The target was a DUF3850 domain-containing protein from Nostoc sp.: MITTTIHTLKTVEPYFSQVREKKKTFEIRRDDRYYKVGDILKLLKYDARQQKFSGDEVLAEVTHILDNYPALEYGYVVLSIKLLE

The starting design was a 94-residue minibinder: ELSLEEKFNKLAKQLKEFGPEAADLFKKAVKKVEGKDEKKFIVAMAVAAAVMAQAKATGNYSKFLKNLEEQLKLVLDNGADEELAEEDFDADNQ

Computed backbone of the complex, before any changes:
């Protein structure tokens, strides 16, 4: 059985706009969510200074996961992503 | 456990198998931050490794060099600390 998980993540500028504009194809995150290829990231635009969500969001599919990369702190992964329309 | 320099050299060798241009792009990008900004150095290596791994997994090499160049440029222009320090948010936990 194939199950797709949707992970909702705070995303601040400039990273949010870079993903929305299809410039940025990766996200580096602590893997406390058990990410899988095929999962969906719901990236919510967040203003950390005002501690507010703008209401903007984008959806991206996880297309590849680089886990246990030796140079990264334990528990971090690089998620390759493709923006969904 | 390999040092950061050894990890860099290993990754550069792996990228060279895709062509000298990939290894050259990686080395030039990372040289700007080596010894100056360790977190950017680490993030640049991780990103290059991820771009390479995805290209191998999909078999799509046609845009590999351009994607590698573009992603490395973002790492260098952005704050690598901001990437690693970014807080997760789960709507189910709100």
């Amino acid at each position: 059985m194939i199950t797709t998980t949707i992970h909702t993540l705070k995303t601040v500028e400039p990273y949010f706009s870079q993903v929305r504009e299809k410039k940025k194809t990766f996200e580096i995150r602590r893997d406390d969510r058990y990410y899988k290829v095929g999962d969906i990231l719901k990236l919510l635009k967040y203003d950390a200074r005002q501690q507010k969500f703008s209401g903007d969001e984008v959806l991206a599919e996880v297309t590849h996961i680089l886990d246990n990369y030796p140079a990264l702190e334990y528990g971090y992964v690089v998620l390759s992503i493709k923006l969904l329309e | 456990e390999l040092s950061l320099e050894e990890k860099f050299n290993k990754l550069a060798k792996q990228l060279k198998e895709f062509g000298p241009e990939a290894a050259d792009l990686f080395k030039k990008a990372v040289k700007k931050v080596e010894g100056k900004d360790e977190k950017k150095f680490i993030v640049a290596m991780a990103v290059a490794a991820a771009v390479m791994a995805q290209a191998k997994a999909t078999g799509n090499y046609s845009k590999f060099l351009k994607n590698l160049e573009e992603q490395l440029k973002l790492v260098l222009d952005n704050g690598a600390d901001e990437e690693l320090a970014e807080e997760d948010f789960d709507a189910d936990n709100q």

The site lay mostly on the target's strands and adjoining loops. Binder helix 3 rested against hydrophobic target residues, including Phe26, Leu66, Tyr69, Leu72 and Val78. On helix 4, binder Gln71 hydrogen-bonded to the target loop at Lys23 and Thr25. The acidic helix 5 ran past target Tyr15 toward the basic Lys10, Arg29 and Arg33.

All structures came from modelling, and the effects on binding were predicted from them, not measured. Each variant carried substitutions in the parent, the best binder design up to that point.

Variant 1, p.Leu4Phe + p.Phe89Tyr + p.Asp90Tyr, was predicted to be harmful. Binder Phe89 had nestled against target Thr8, Lys10, Leu44 and Phe53, whereas Tyr89 only grazed that area and lost a backbone hydrogen bond to target Arg33. Position 90 still met that arginine, and position 4 lost a marginal contact. Poorer packing at 89 was a plausible cause, though not an isolated one.

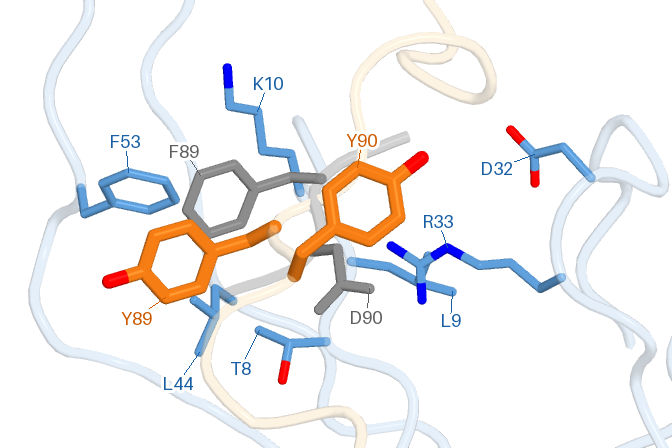
Binder p.Phe89Tyr + p.Asp90Tyr, with old side chains gray, new ones orange, and target residues including Thr8, Lys10, Arg33, Leu44 and Phe53 blue. These views use one predicted model apiece and draw its polar contacts as dashes; the text follows the consensus of the predictions, so the two can differ.

Variant 2, p.Glu86Gln, was predicted to be helpful and became the parent. Glutamate had made no lasting contact, but glutamine lay against target Val12, Tyr15 and Arg29 and hydrogen-bonded to the Val12 backbone. An amide can donate a hydrogen bond where a carboxylate cannot, which may explain the gain.

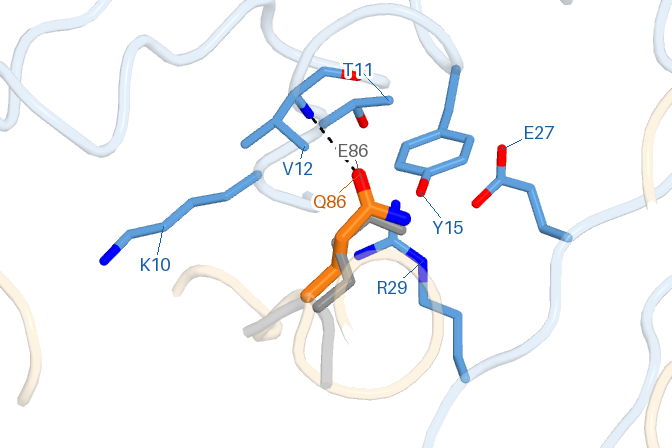
Binder p.Glu86Gln near target Val12, Tyr15, Glu27 and Arg29.

Variant 3, p.Tyr61Glu, was predicted to be harmless but no improvement, so it was not kept. Neither side chain at this loop position engaged the target steadily.

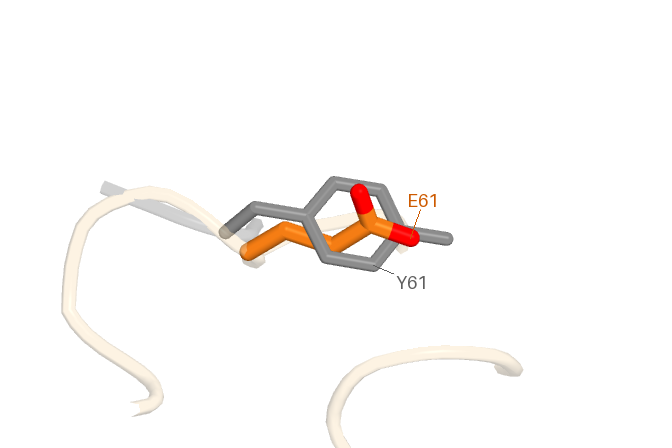
Binder p.Tyr61Glu, with no target residue near enough to draw.

For variant 4, p.Leu4Gln + p.Gln71Glu + p.Phe89Met, the predicted effect was very harmful. The binder could no longer be placed reliably, leaving its new contacts unknown. Binder Gln71 had bonded to the backbone of target Lys23 and Thr25, a role that glutamate might fill poorly, but the other substitutions could also have contributed.

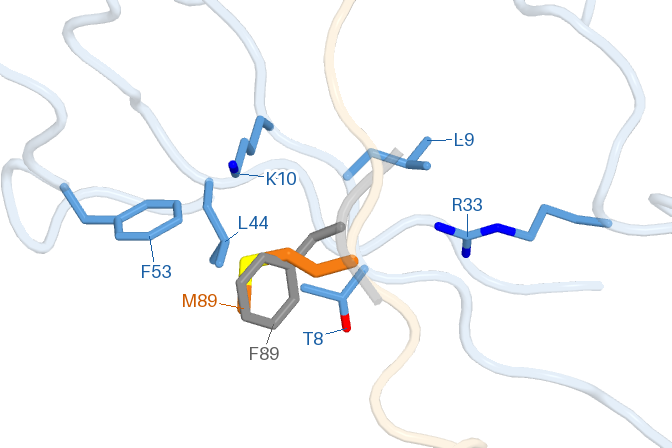
Binder p.Phe89Met with target Thr8, Lys10, Leu44 and Phe53.

Variant 5, p.Gln86Glu + p.Asp88Gly + p.Asp90Leu, was predicted to be harmful. Restoring glutamate at 86 erased that position's contacts with target Val12, Tyr15 and Arg29, consistent with variant 2. Binder Gly88 only brushed the target and may have loosened helix 5, while Leu90 found no stable partner.

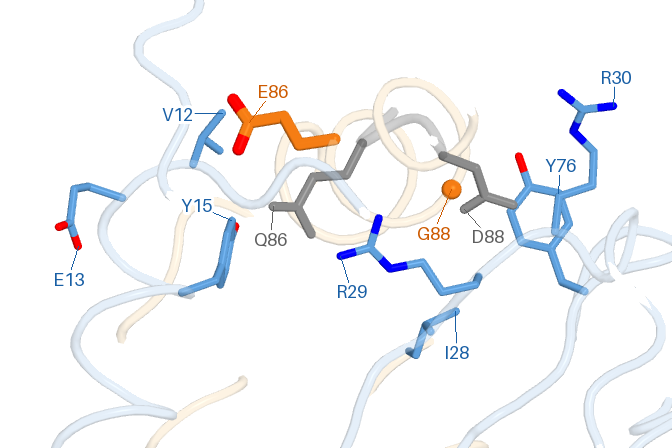
Binder p.Gln86Glu + p.Asp88Gly beside target Val12, Tyr15, Arg29 and Arg30.

Variant 6 combined p.Ala49Met + p.Glu83Phe + p.Asp88Gly and was predicted to be strongly harmful. Binder Met49 still met target Tyr69, and Phe83 still met target Tyr15, but the salt bridge from position 83 to target Lys24 was gone. The binder also shifted, drawing its Ala50 away from target Leu66 and Val78. Added bulk may have unseated helix 3.

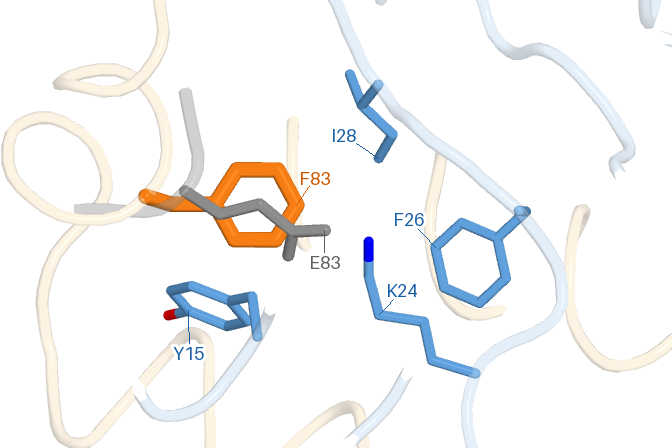
Binder p.Glu83Phe among target Tyr15, Lys24, Phe26 and Ile28.

Variant 7, p.Ala50Gln + p.Leu74Phe + p.Glu83Arg, was also predicted to be very harmful. No dependable model of the complex emerged, so only the parent offered clues. There, binder Ala50 faced target Leu66 and Val78, an unpromising setting for a larger polar group. Arginine at 83 would also have put a positive charge near target Lys24.

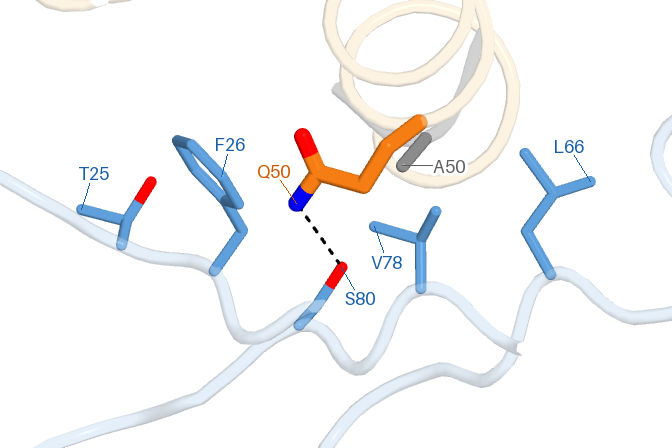
Binder p.Ala50Gln with target Phe26, Leu66, Val78 and Ser80.

In variant 8, p.Asp24Lys + p.Gln54Asn + p.Leu74Ile were together predicted to be neutral, and the parent stayed. Binder Asn54 preserved the hydrogen bond to target Thr63. Ile74, on binder helix 4, exchanged target Gln18 for Lys23 and Phe26 while staying against Lys24. Binder position 24 remained outside the interface.

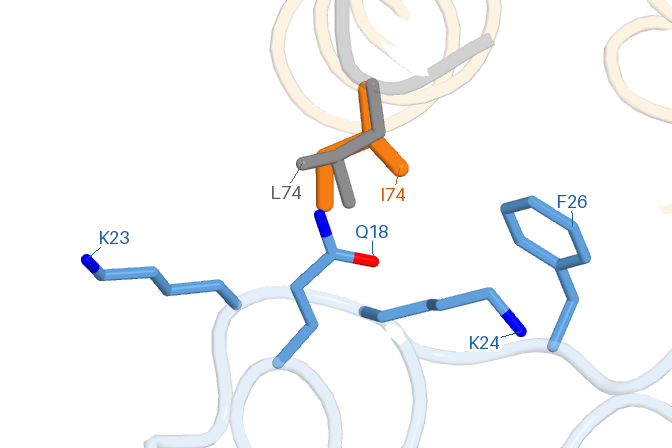
Binder p.Leu74Ile beside target Gln18, Lys23, Lys24 and Phe26.

Variant 9, p.Phe26Tyr + p.Glu83Met + p.Glu87Ala, was predicted to be helpful, and all three were carried forward. Position 83 gave up its salt bridge, but methionine lay against target Tyr15 and Phe26. Binder Ala87 settled onto target Arg29 and Tyr76, where glutamate had made only glancing contacts. Binder Tyr26 had no regular target partner. The target's aromatic rings seemed to suit these nonpolar replacements, although neither was tested alone.

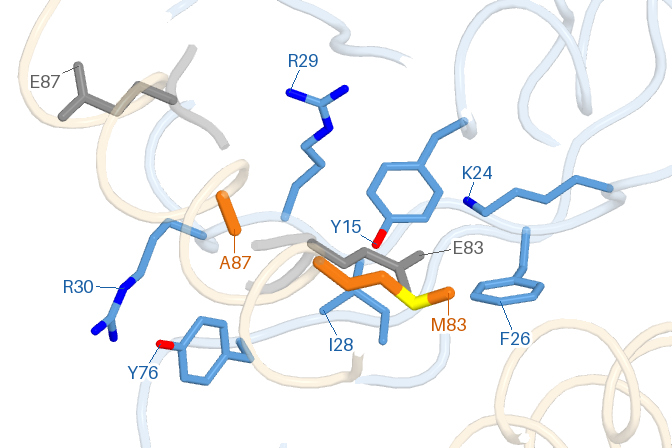
Binder p.Glu83Met + p.Glu87Ala with target Tyr15, Lys24, Phe26, Arg29 and Tyr76.

Variant 10, p.Ala50Ile + p.Leu74Phe + p.Gln86Tyr, was predicted to be severely harmful. Binder Ile50 and Phe74 both reached more of the target, yet Tyr86 kept only target Arg29 and lost the bond to the Val12 backbone. Binder Asn67 and Gln71 also lost contacts around target Thr25. The extra packing apparently failed to make up for the interactions that disappeared.

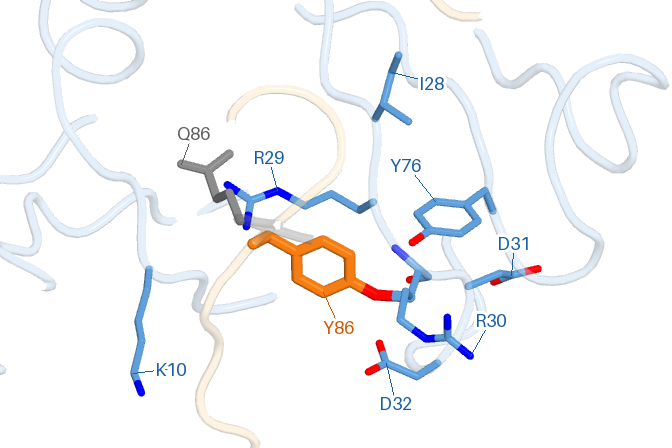
Binder p.Gln86Tyr near target Lys10, Arg29, Arg30 and Tyr76.

The substitution in variant 11, p.Lys73Gln, was predicted to make little difference and was not retained. This helix 4 position made no persistent target contact with either side chain.

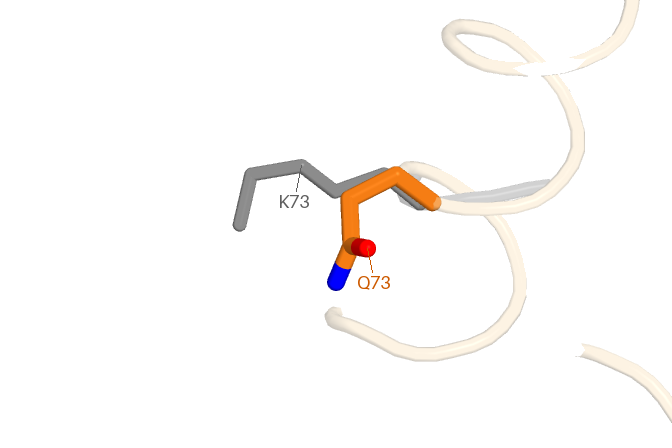
Binder p.Lys73Gln, with no target residue within drawing distance.

Variant 12, p.Leu4Phe + p.Ala46Asp + p.Gln86Ser, was predicted to be very harmful. The binder's placement became too uncertain to interpret. Its Ala46 had sat against target Tyr69 and Leu72, where burying a carboxylate would probably be costly. Serine at 86 may also have been too short to reach the target Val12 backbone.

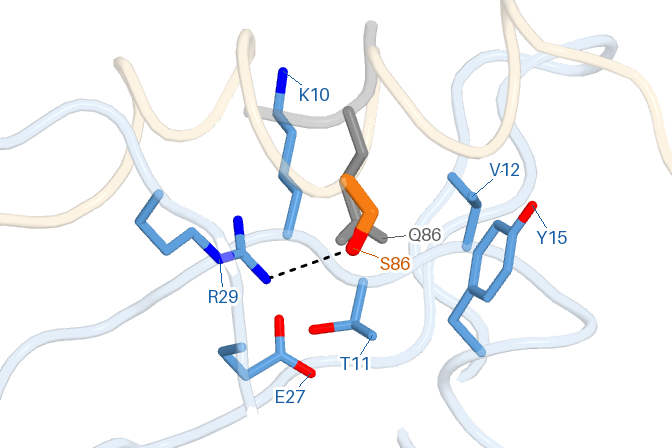
Binder p.Gln86Ser with target Thr11, Val12, Tyr15 and Arg29.

Variant 13 carried p.Gln71Asn alone, which was predicted to be strongly harmful. Asparagine, one methylene shorter, still bonded to target Thr25 and touched Phe26, but lost the Lys23 backbone bond and the contact with Lys24. Binder Asn67 also released target Thr25. Shorter reach could account for the local losses, though they did not clearly explain so large a penalty.

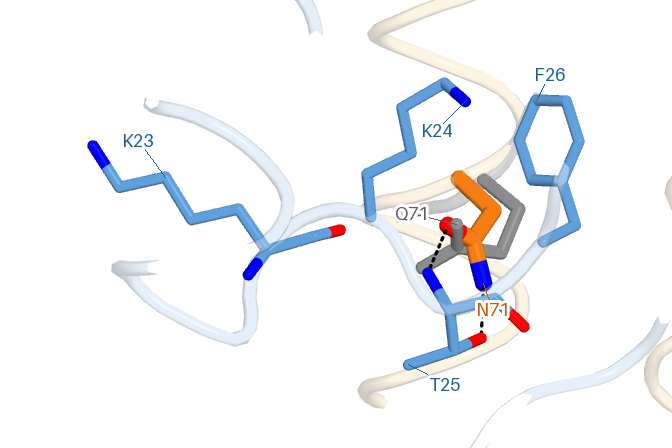
Binder p.Gln71Asn beside target Lys23, Lys24, Thr25 and Phe26.

Variant 14, p.Ala22Pro + p.Ile42Lys + p.Gln54Asn, was predicted to be helpful and replaced the parent. Binder Asn54 made a hydrogen bond to target Thr63 that Gln54 had lacked in the previous parent, and binder Ala53 and Ala57 came against target His64. Lys42 kept target Ala71 but lost Leu72, while binder Pro22 stayed off the interface. The shorter amide may have let helix 3 sit closer, although it had also appeared in the neutral variant 8 and could not take sole credit.

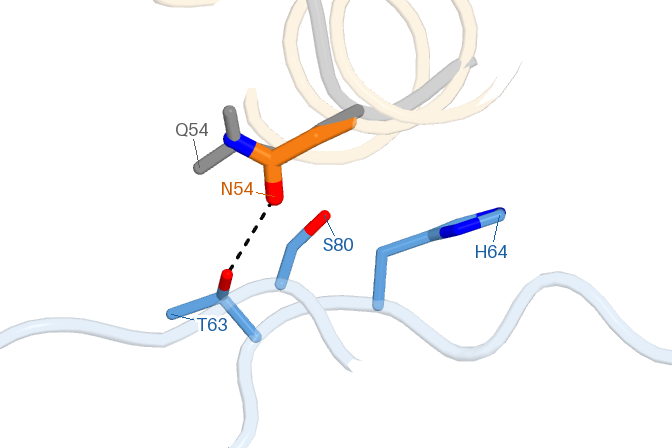
Binder p.Gln54Asn with target Thr63, His64 and Ser80.

For variant 15, p.Met45Ala + p.Gln71Asn + p.Ala91Leu, a harmful effect was predicted. Binder Leu91 reached target Thr8, Lys10 and Phe53 in place of Arg30, and binder Ala45 only skimmed target Tyr69. Asn71 again missed the target Lys23 backbone, and binder Lys7 and Asn67 lost their hydrogen bonds to the target. No single substitution could be blamed.

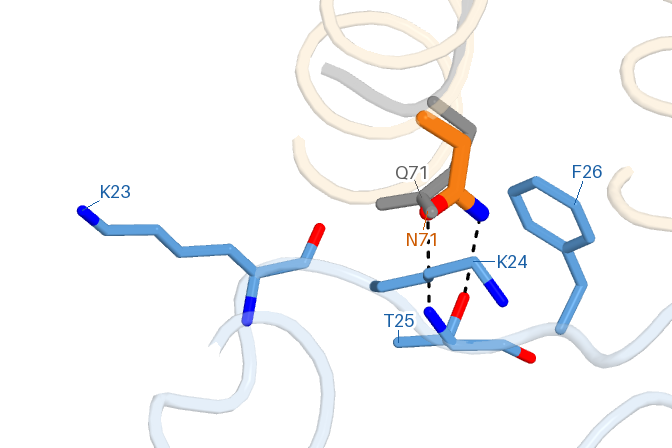
Binder p.Gln71Asn and the target stretch from Lys23 to Phe26.

Variant 16, p.Gln71Asn alone in the current parent, was predicted to be harmless, without a gain that would carry it forward. The losses matched those of variant 13, but now binder Lys7, Leu74 and Phe89 gained contacts with target Ala71, Lys23 and Val12, respectively. These may have compensated. The predicted cost of the same substitution thus differed sharply between parents.

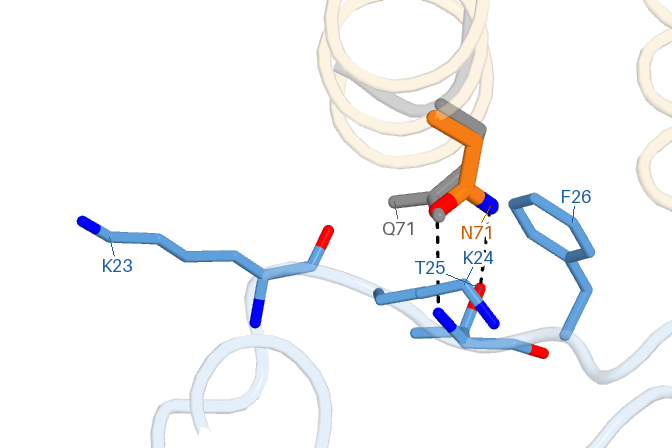
Binder p.Gln71Asn near target Lys23, Lys24, Thr25 and Phe26.

Variant 17, p.Lys42Val + p.Asn78Val + p.Phe89Val, was predicted to be harmful. Binder Val42 regained target Leu72, and binder position 78 stayed against target Tyr15. The smaller Val89 kept target Tyr46 but lost Lys10. With both gains and losses elsewhere, the contacts gave no clear explanation.

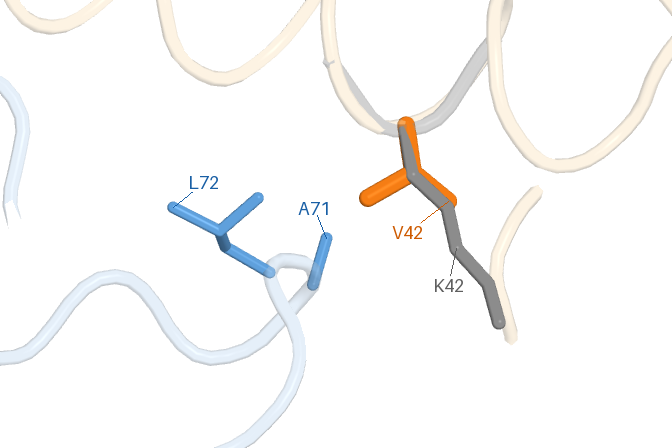
Binder p.Lys42Val beside target Ala71 and Leu72.

The best design overall was variant 14, which had accumulated p.Ala22Pro + p.Phe26Tyr + p.Ile42Lys + p.Gln54Asn + p.Glu83Met + p.Glu86Gln + p.Glu87Ala. It was predicted to bind far better than the starting design, and its interface was modelled with confidence.

Its sequence was: ELSLEEKFNKLAKQLKEFGPEPADLYKKAVKKVEGKDEKKFKVAMAVAAAVMANAKATGNYSKFLKNLEEQLKLVLDNGADEMLAQADFDADNQ

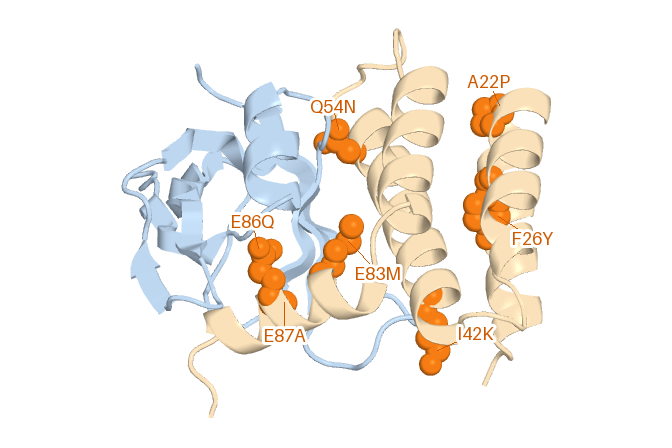
The final complex, with the target pale blue, the binder pale orange and side chains that differ from the start as orange spheres.

Taken together, the predictions favored small nonpolar side chains at binder positions 46, 49 and 50, against target Leu66, Tyr69, Leu72 and Val78. They favored neutral amides at the hydrogen-bonding sites: Gln86 for the target Val12 backbone, Asn54 for target Thr63, and Gln71 for target Lys23 and Thr25. Gln86 was the only gain shown in isolation, and glutamine was the safer choice at 71 because tolerance of asparagine depended on the parent. On binder helix 5, the favored pattern also included a flexible hydrophobic Met83 against target Tyr15 and Phe26, a small Ala87 against target Arg29 and Tyr76, and Phe89 against target Lys10 and Tyr46.

The predictions argued against bulk or charge on the alanine face of helix 3, against replacing binder Gln86 or Phe89, and against phenylalanine at 74 or 83, arginine at 83 and glycine at 88. These cautions rested mostly on combined substitutions, so they applied less firmly to any one residue.